Interviewer: The target is a phage ABA sandwich domain-containing protein from Comamonas: MTDRELLEAAAKSMGFKDFSFTDMRGWGEARYGLSEGICADELDDYWNPLVDGNAALNLAVVHGMEVSFHHGLGQALAVVPGHSRGRGEYWQAGKPMEATRRAIVRAAAAIQQAKEAQ

The starting nanobody, numbered sequentially like the target, is: QVQLVESGGGSVQPGESLRLSCQASGRPVSKFDMAWYRQAPGKQRELVARISRVGHTGYGDSAWGRFTISRDNTRNTVYLQMTSLNVEDTAVYYCNGRKDGTSSSEPPEEYWGRGTQVTVSS

Co-folded model of the target and the binder:
């Protein structure tokens, strides 16, 4: 899945309605810390848990995720209790925070994909 | 259906200011990313300014520092405040409303106004 597809699935898993993805990175100036993400009526700013740690943590909390770290493997794992598979990410180039956020987002997207398959 | 109607264009001298308005009908502007584009004779249409659904703004190089986009959801209107105008700002200015589709099957929506002429000459 692309990052946009992951964010859209994660947004659905949060129950955001009538949301859209916005990308302003192609303009000559970025005035805000985030320049892309999900916009919805429920939100006061861009929502992007791939790059925003507070958004990722909230996503994990809403789904009751168990997040664990396997330092010997360089892996962050996010598991939603009652689902058959967790989502793991190996940290590339020493970026464990990015891997953790990605594992959380992928786990939320998997919940949403499972709901839509039924 | 969404209709966008621009107003506030006109003729001014270099260094003067204008404020353009884009009145929307049919749906709230709060559901769209809104933008101003312009097209001068013999040139391609270019992006001037954009405001996202959440109010974050972006500007093209030609507008940066001189123009300000804003939105009033209660009046269903988008504005472009233009200052320090010069002859190269002469163009037809178009309002644009856009909502990207989703990967889950919602189609993209895009609407254009008919434009308003801005002329800067001494």

Designer: Every structure and effect on binding here comes from computation, not experiment.

Interviewer: The first mutant pairs Ser52→Arg with Arg53→Lys in the nanobody's CDR2. The starting design has no reliable pose to show their contacts. What happens to predicted binding?

Designer: It gets weaker. The mutant also lacks a reliable pose, so contacts can't explain why. The starting design remains the current lead.

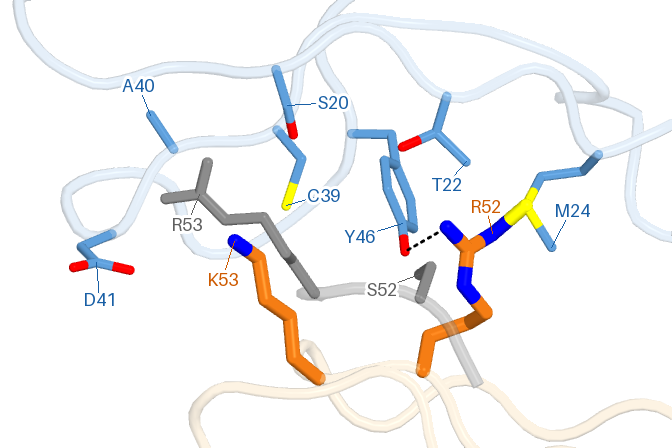
Ser52→Arg and Arg53→Lys near target Thr22, Asp41 and Tyr46, with old side chains gray, new ones orange and target residues blue. Throughout, dashed lines are the polar contacts of just the one model drawn; the text counts only contacts that most of the models share.

Interviewer: Again without known contacts, do Arg50→Gly in CDR2 and Lys99→Arg in CDR3 leave the target more firmly bound in the model?

Designer: Yes, more firmly, and both are kept. A pose emerges in which Arg99 forms a salt bridge and a backbone hydrogen bond with target Asp18 and packs against Ser20. Gly50 grazes target Met24 and Trp27. Removing a bulky charge there may help, but the two effects can't be separated.

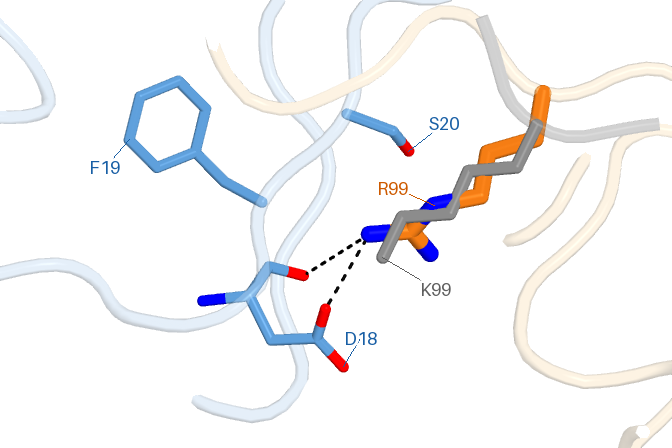
Lys99→Arg beside target Asp18, Phe19 and Ser20.

Interviewer: In CDR3, Gly101 brushes target Arg4, Glu8, Phe19 and Ser20, while Ser103 has no steady partner. Do Gly101→Arg and Ser103→Thr improve complementarity?

Designer: No, predicted binding worsens and the pose becomes uncertain. Arginine may be too large for glycine's place, though the threonine could contribute. Neither is kept.

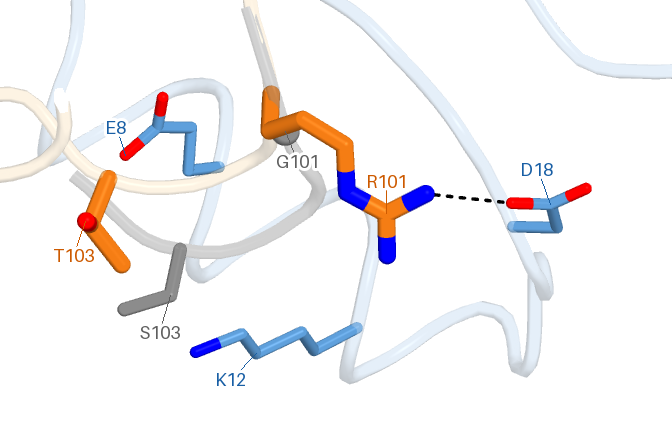
Gly101→Arg and Ser103→Thr with target Glu8, Lys12 and Asp18.

Interviewer: Thr102 in CDR3 rests on target Phe19. I need a binder at least as good as the current lead. Does Thr102→Asn clear that bar?

Designer: Yes, it's predicted to surpass it, and takes over as lead. Asn102 still rests on Phe19, and binder Ser104 now packs against target Arg4. The loop may settle differently, but the contacts at 102 don't explain the gain.

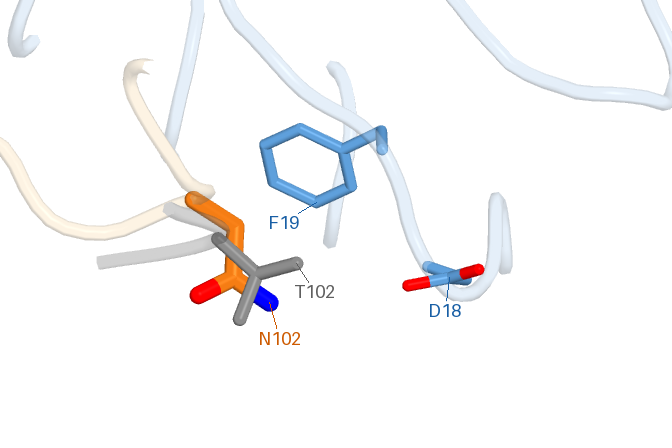
Thr102→Asn near target Asp18 and Phe19.

Interviewer: Ser52 packs against target Met24 and Tyr46 and hydrogen-bonds to that tyrosine. Would Ser52→Ala strengthen the grip?

Designer: Yes, in the prediction, so it carries forward. Ala52 retains both packing contacts without the hydrogen bond, suggesting a small nonpolar group suits this spot. CDR3 also shifts: Ser103 gains hydrogen bonds to target Glu8 and Ser104 to target Lys12, while Ser104 loses Arg4 and Glu8, and Arg99 its bond to Asp18's backbone.

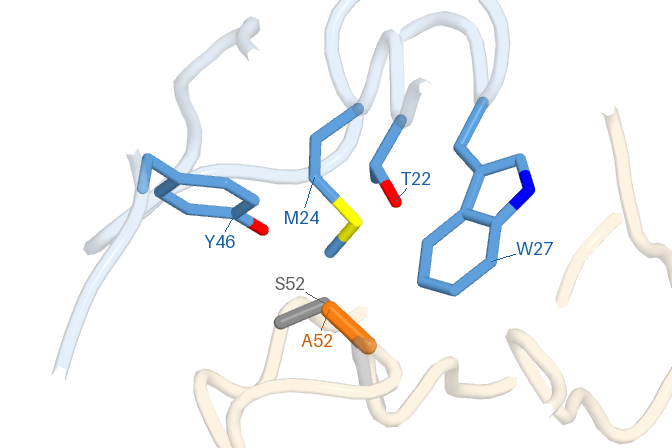
Ser52→Ala among target Thr22, Met24, Trp27 and Tyr46.

Interviewer: His56 in CDR2 hydrogen-bonds to target Asp45 and lies against Tyr46. What happens if we go with His56→Glu?

Designer: Predicted binding weakens, so histidine stays. Glu56 packs on and hydrogen-bonds to Tyr46, but the Asp45 bond is gone, plausibly because two carboxylates repel. Binder Ala52 also loses Tyr46, and several CDR3 contacts rearrange.

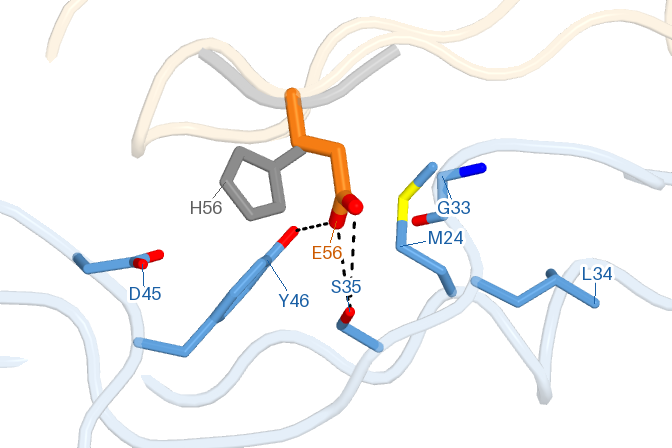
His56→Glu near target Asp45 and Tyr46.

Interviewer: Asp33 in CDR1 hydrogen-bonds to target Thr22 and packs against it and Trp27. I'm curious whether Asp33→Val holds the target more firmly.

Designer: No, far less firmly in the model, and it's dropped. Val33 packs against target Met24 and Trp27 but can't hydrogen-bond to Thr22. Binder Asp100 also loses its salt bridge to target Arg4 and its backbone bond to Phe21. New backbone bonds to those residues apparently don't compensate.

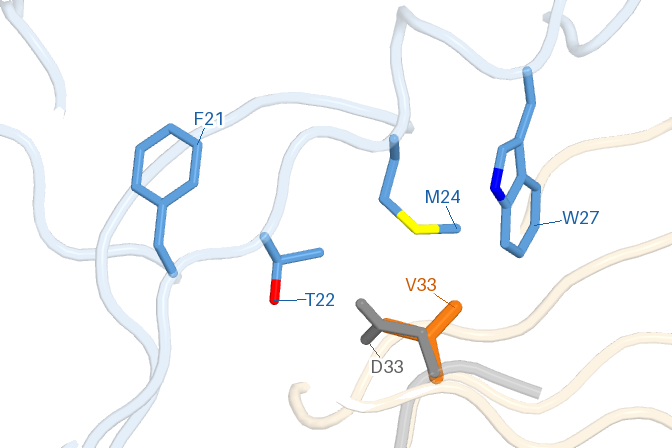
Asp33→Val with target Phe21, Thr22, Met24 and Trp27.

Interviewer: In the current lead, CDR3's Asp100 has that Arg4 salt bridge and Phe21 backbone bond. Does Asp100→Gly improve the fit?

Designer: No, computed binding worsens sharply, so aspartate stays. Gly100 only skims target Arg4, Ser20 and Phe21, and binder Ser103 loses a hydrogen bond to target Glu8. Glycine removes the charge and probably loosens the backbone too.

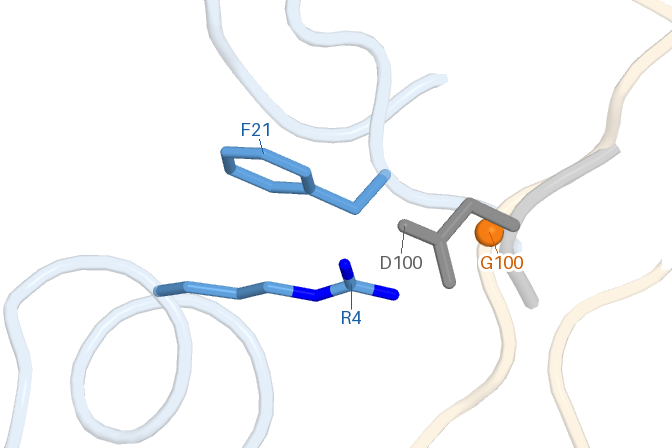
Asp100→Gly beside target Arg4 and Phe21.

Interviewer: Ile51 in CDR2 grazes target Trp27, and Asn102 rests on Phe19. Does Ile51→Arg with Asn102→Asp at least match the current lead?

Designer: It's predicted to beat it, and both carry forward. Arg51 still only grazes Trp27. Asp102 keeps Phe19 and adds a salt bridge to target Lys12, despite the like charge of target Glu8 nearby. Binder Arg53 and His56 gain packing on target Ala40 and Asp45 respectively, and Arg99 regains Asp18's backbone. The salt bridge is a plausible cause, but neither mutation appears alone.

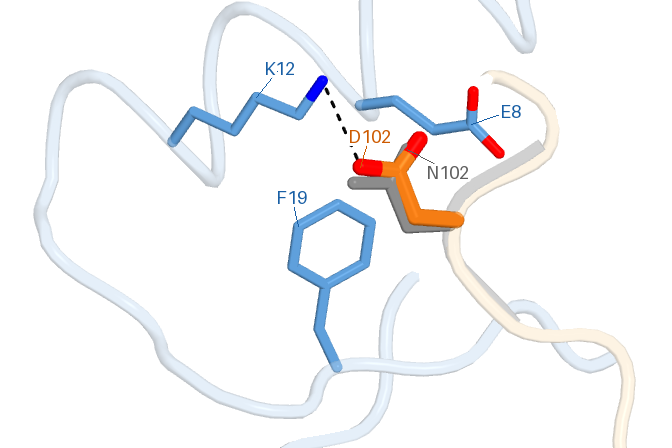
Asn102→Asp with target Glu8, Lys12 and Phe19.

Interviewer: Arg51 has that glancing contact, and Gly101's backbone now hydrogen-bonds to target Arg4. Would Arg51→Asn with Gly101→Asp tighten the grip?

Designer: No, the predicted grip is much weaker, and both are discarded. Asn51 still skims Trp27, but Asp101 loses the Arg4 bond. Salt bridges from binder Asp61 to target Arg31 and binder Asp102 to target Lys12 disappear, as does Arg99's bond to Phe19's backbone. Position 101 may have no room for a side chain, though both substitutions there come with a second mutation.

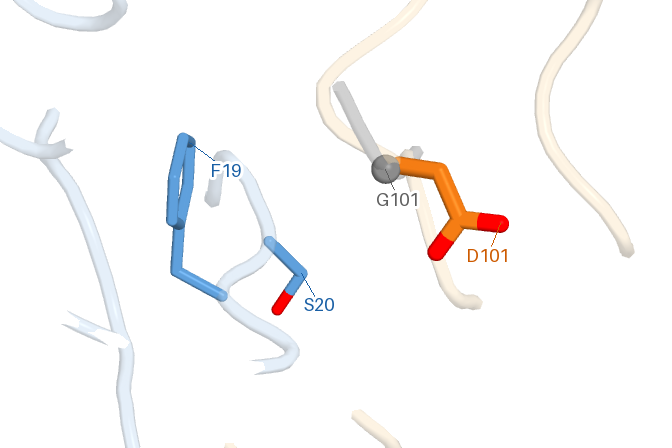
Gly101→Asp near target Phe19 and Ser20.

Interviewer: Val54 in CDR2 packs against target Cys39, Asp45 and Tyr46. What does Val54→Thr do to binding?

Designer: It's predicted to be far weaker, with no dependable pose, so valine stays. Threonine has nearly the same shape but trades a methyl for a hydroxyl, which suggests this site needs a nonpolar group.

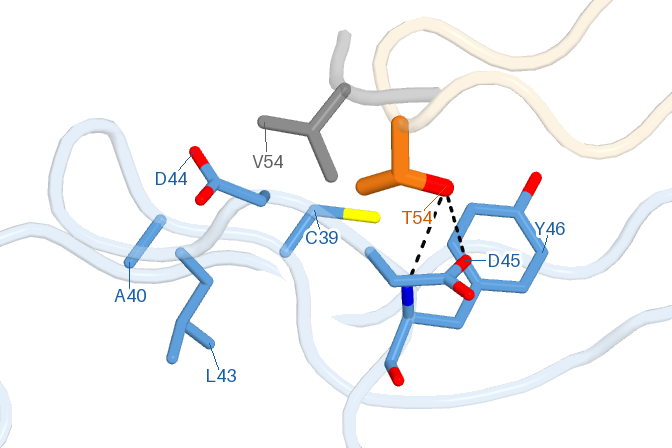
Val54→Thr among target Cys39, Asp45 and Tyr46.

Interviewer: Gly50 now just brushes target Trp27. Does Gly50→Ile leave the target more firmly bound?

Designer: No, about as firmly in the model, so glycine stays. Ile50 packs against target Met24 and Trp27. There seems to be room, but the contacts don't explain why filling it brings no gain.

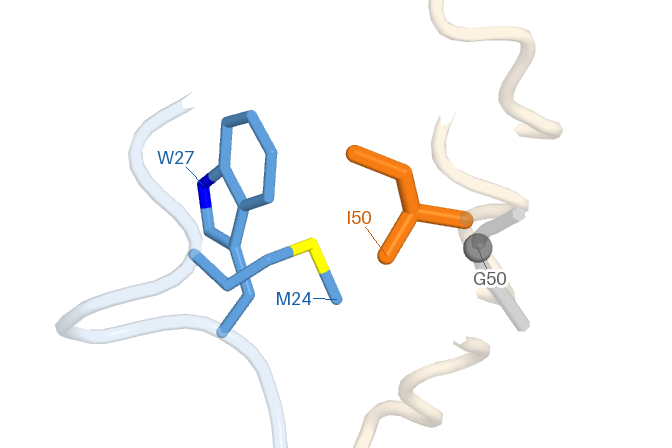
Gly50→Ile beside target Met24 and Trp27.

Interviewer: Tyr59 in CDR2 grazes target Tyr32. Arg99 salt-bridges target Asp18, bonds to the Asp18 and Phe19 backbones and packs against Ser20. Do Tyr59→Pro and Arg99→Lys improve complementarity?

Designer: No, predicted binding is essentially unchanged, and the current lead stands. Pro59 packs against target Met24, while Lys99 keeps only the salt bridge. Binder Gly55 gains a backbone bond to target Asp44, and His56 loses Tyr46. Positive charge may be what matters at 99, or gains may offset losses.

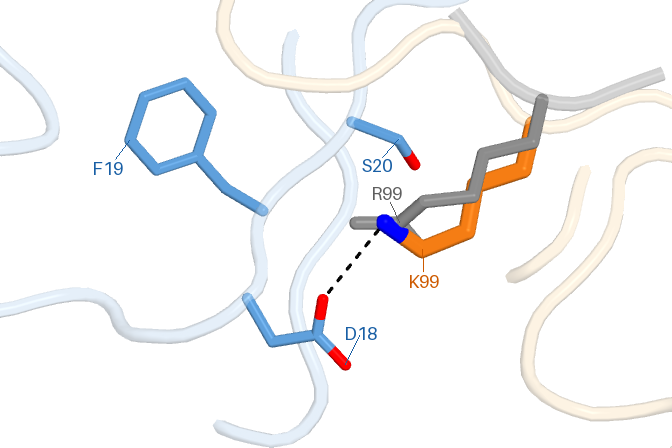
Arg99→Lys with target Asp18, Phe19 and Ser20.

Interviewer: Back to Val54, against target Cys39, Asp45 and Tyr46. Is Val54→Lys at least as good as the current lead?

Designer: No, it's predicted to fall far short, without a reliable pose, and is set aside. Despite the target's nearby aspartates, lysine fares poorly like threonine, again suggesting a need for compact nonpolar packing.

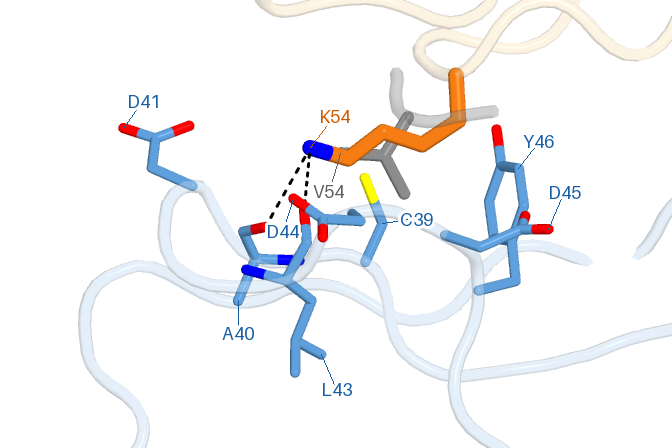
Val54→Lys near target Cys39, Asp41, Asp44, Asp45 and Tyr46.

Interviewer: Thr57 in CDR2 skims target Met24 and Leu34, and Asp100 holds Arg4 and Phe21. Would Thr57→Tyr with Asp100→Pro strengthen the grip?

Designer: No, the modelled grip weakens greatly and no clear pose remains, so neither is kept. Proline lacks both aspartate's charge and a backbone NH. That fits the glycine result at 100, though the bulky tyrosine may also hurt.

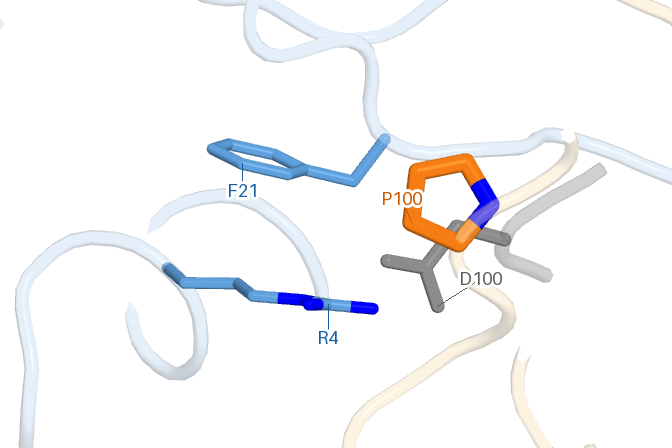
Asp100→Pro beside target Arg4 and Phe21.

Interviewer: His56 contacts target Asp45 and Tyr46, and Arg99 engages target Asp18, Phe19 and Ser20. What happens with His56→Ile and Arg99→Asp?

Designer: Predicted binding drops steeply and the pose becomes unreliable, so both are rejected. Isoleucine's side chain can't hydrogen-bond to Asp45, and Asp99 would probably repel Asp18. Either could be responsible.

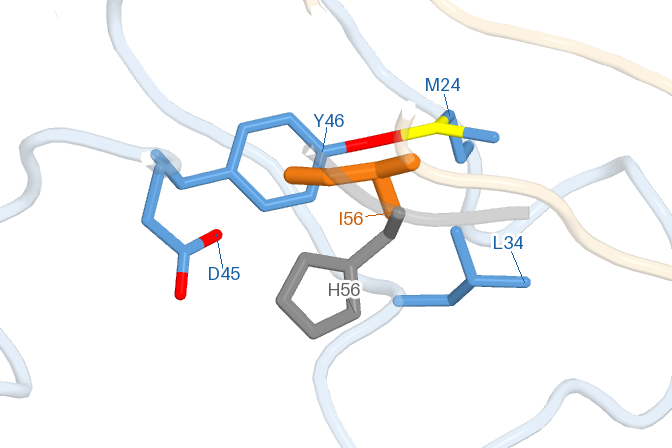
His56→Ile with target Met24, Leu34, Asp45 and Tyr46.

Interviewer: Which design comes out best overall?

Designer: The one carrying Arg50→Gly, Ile51→Arg, Ser52→Ala, Lys99→Arg and Thr102→Asp, reached through asparagine. It's predicted to bind far better than the start, with moderate confidence in the interface: QVQLVESGGGSVQPGESLRLSCQASGRPVSKFDMAWYRQAPGKQRELVAGRARVGHTGYGDSAWGRFTISRDNTRNTVYLQMTSLNVEDTAVYYCNGRRDGDSSSEPPEEYWGRGTQVTVSS

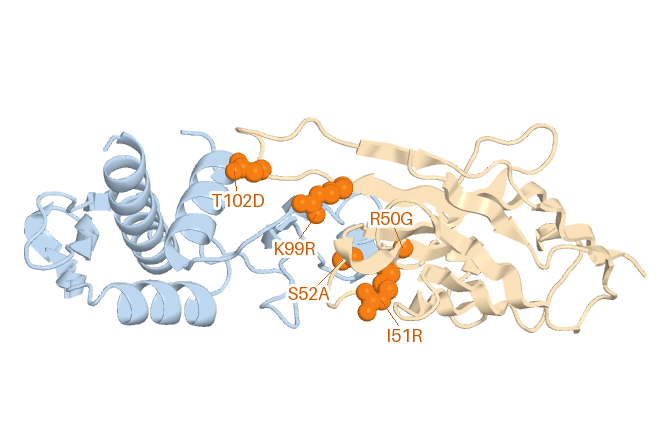
The final complex, with the target pale blue, the binder pale orange and side chains that differ from the start as orange spheres.

Interviewer: So what does this target want from a binder?

Designer: The predictions favor matched charges along CDR3: a positive residue at 99 for target Asp18, aspartate at 100 for target Arg4 and probably aspartate at 102 for target Lys12. Glycine looks safest at 101, and serines at 103 and 104 hydrogen-bond to the helix bearing target Glu8 and Lys12.

Elsewhere they favor small nonpolar side chains, Ala52 and Val54, against target Tyr46, plus hydrogen bonds from Asp33 to target Thr22 and His56 to target Asp45. Binder Lys31, Arg53 and Asp61 add modelled salt bridges, though their individual worth is unknown. Position 50 accepts glycine or isoleucine.

They argue against polar residues at 54, acids at 56 and probably 99, and giving up the aspartate at 33 or 100.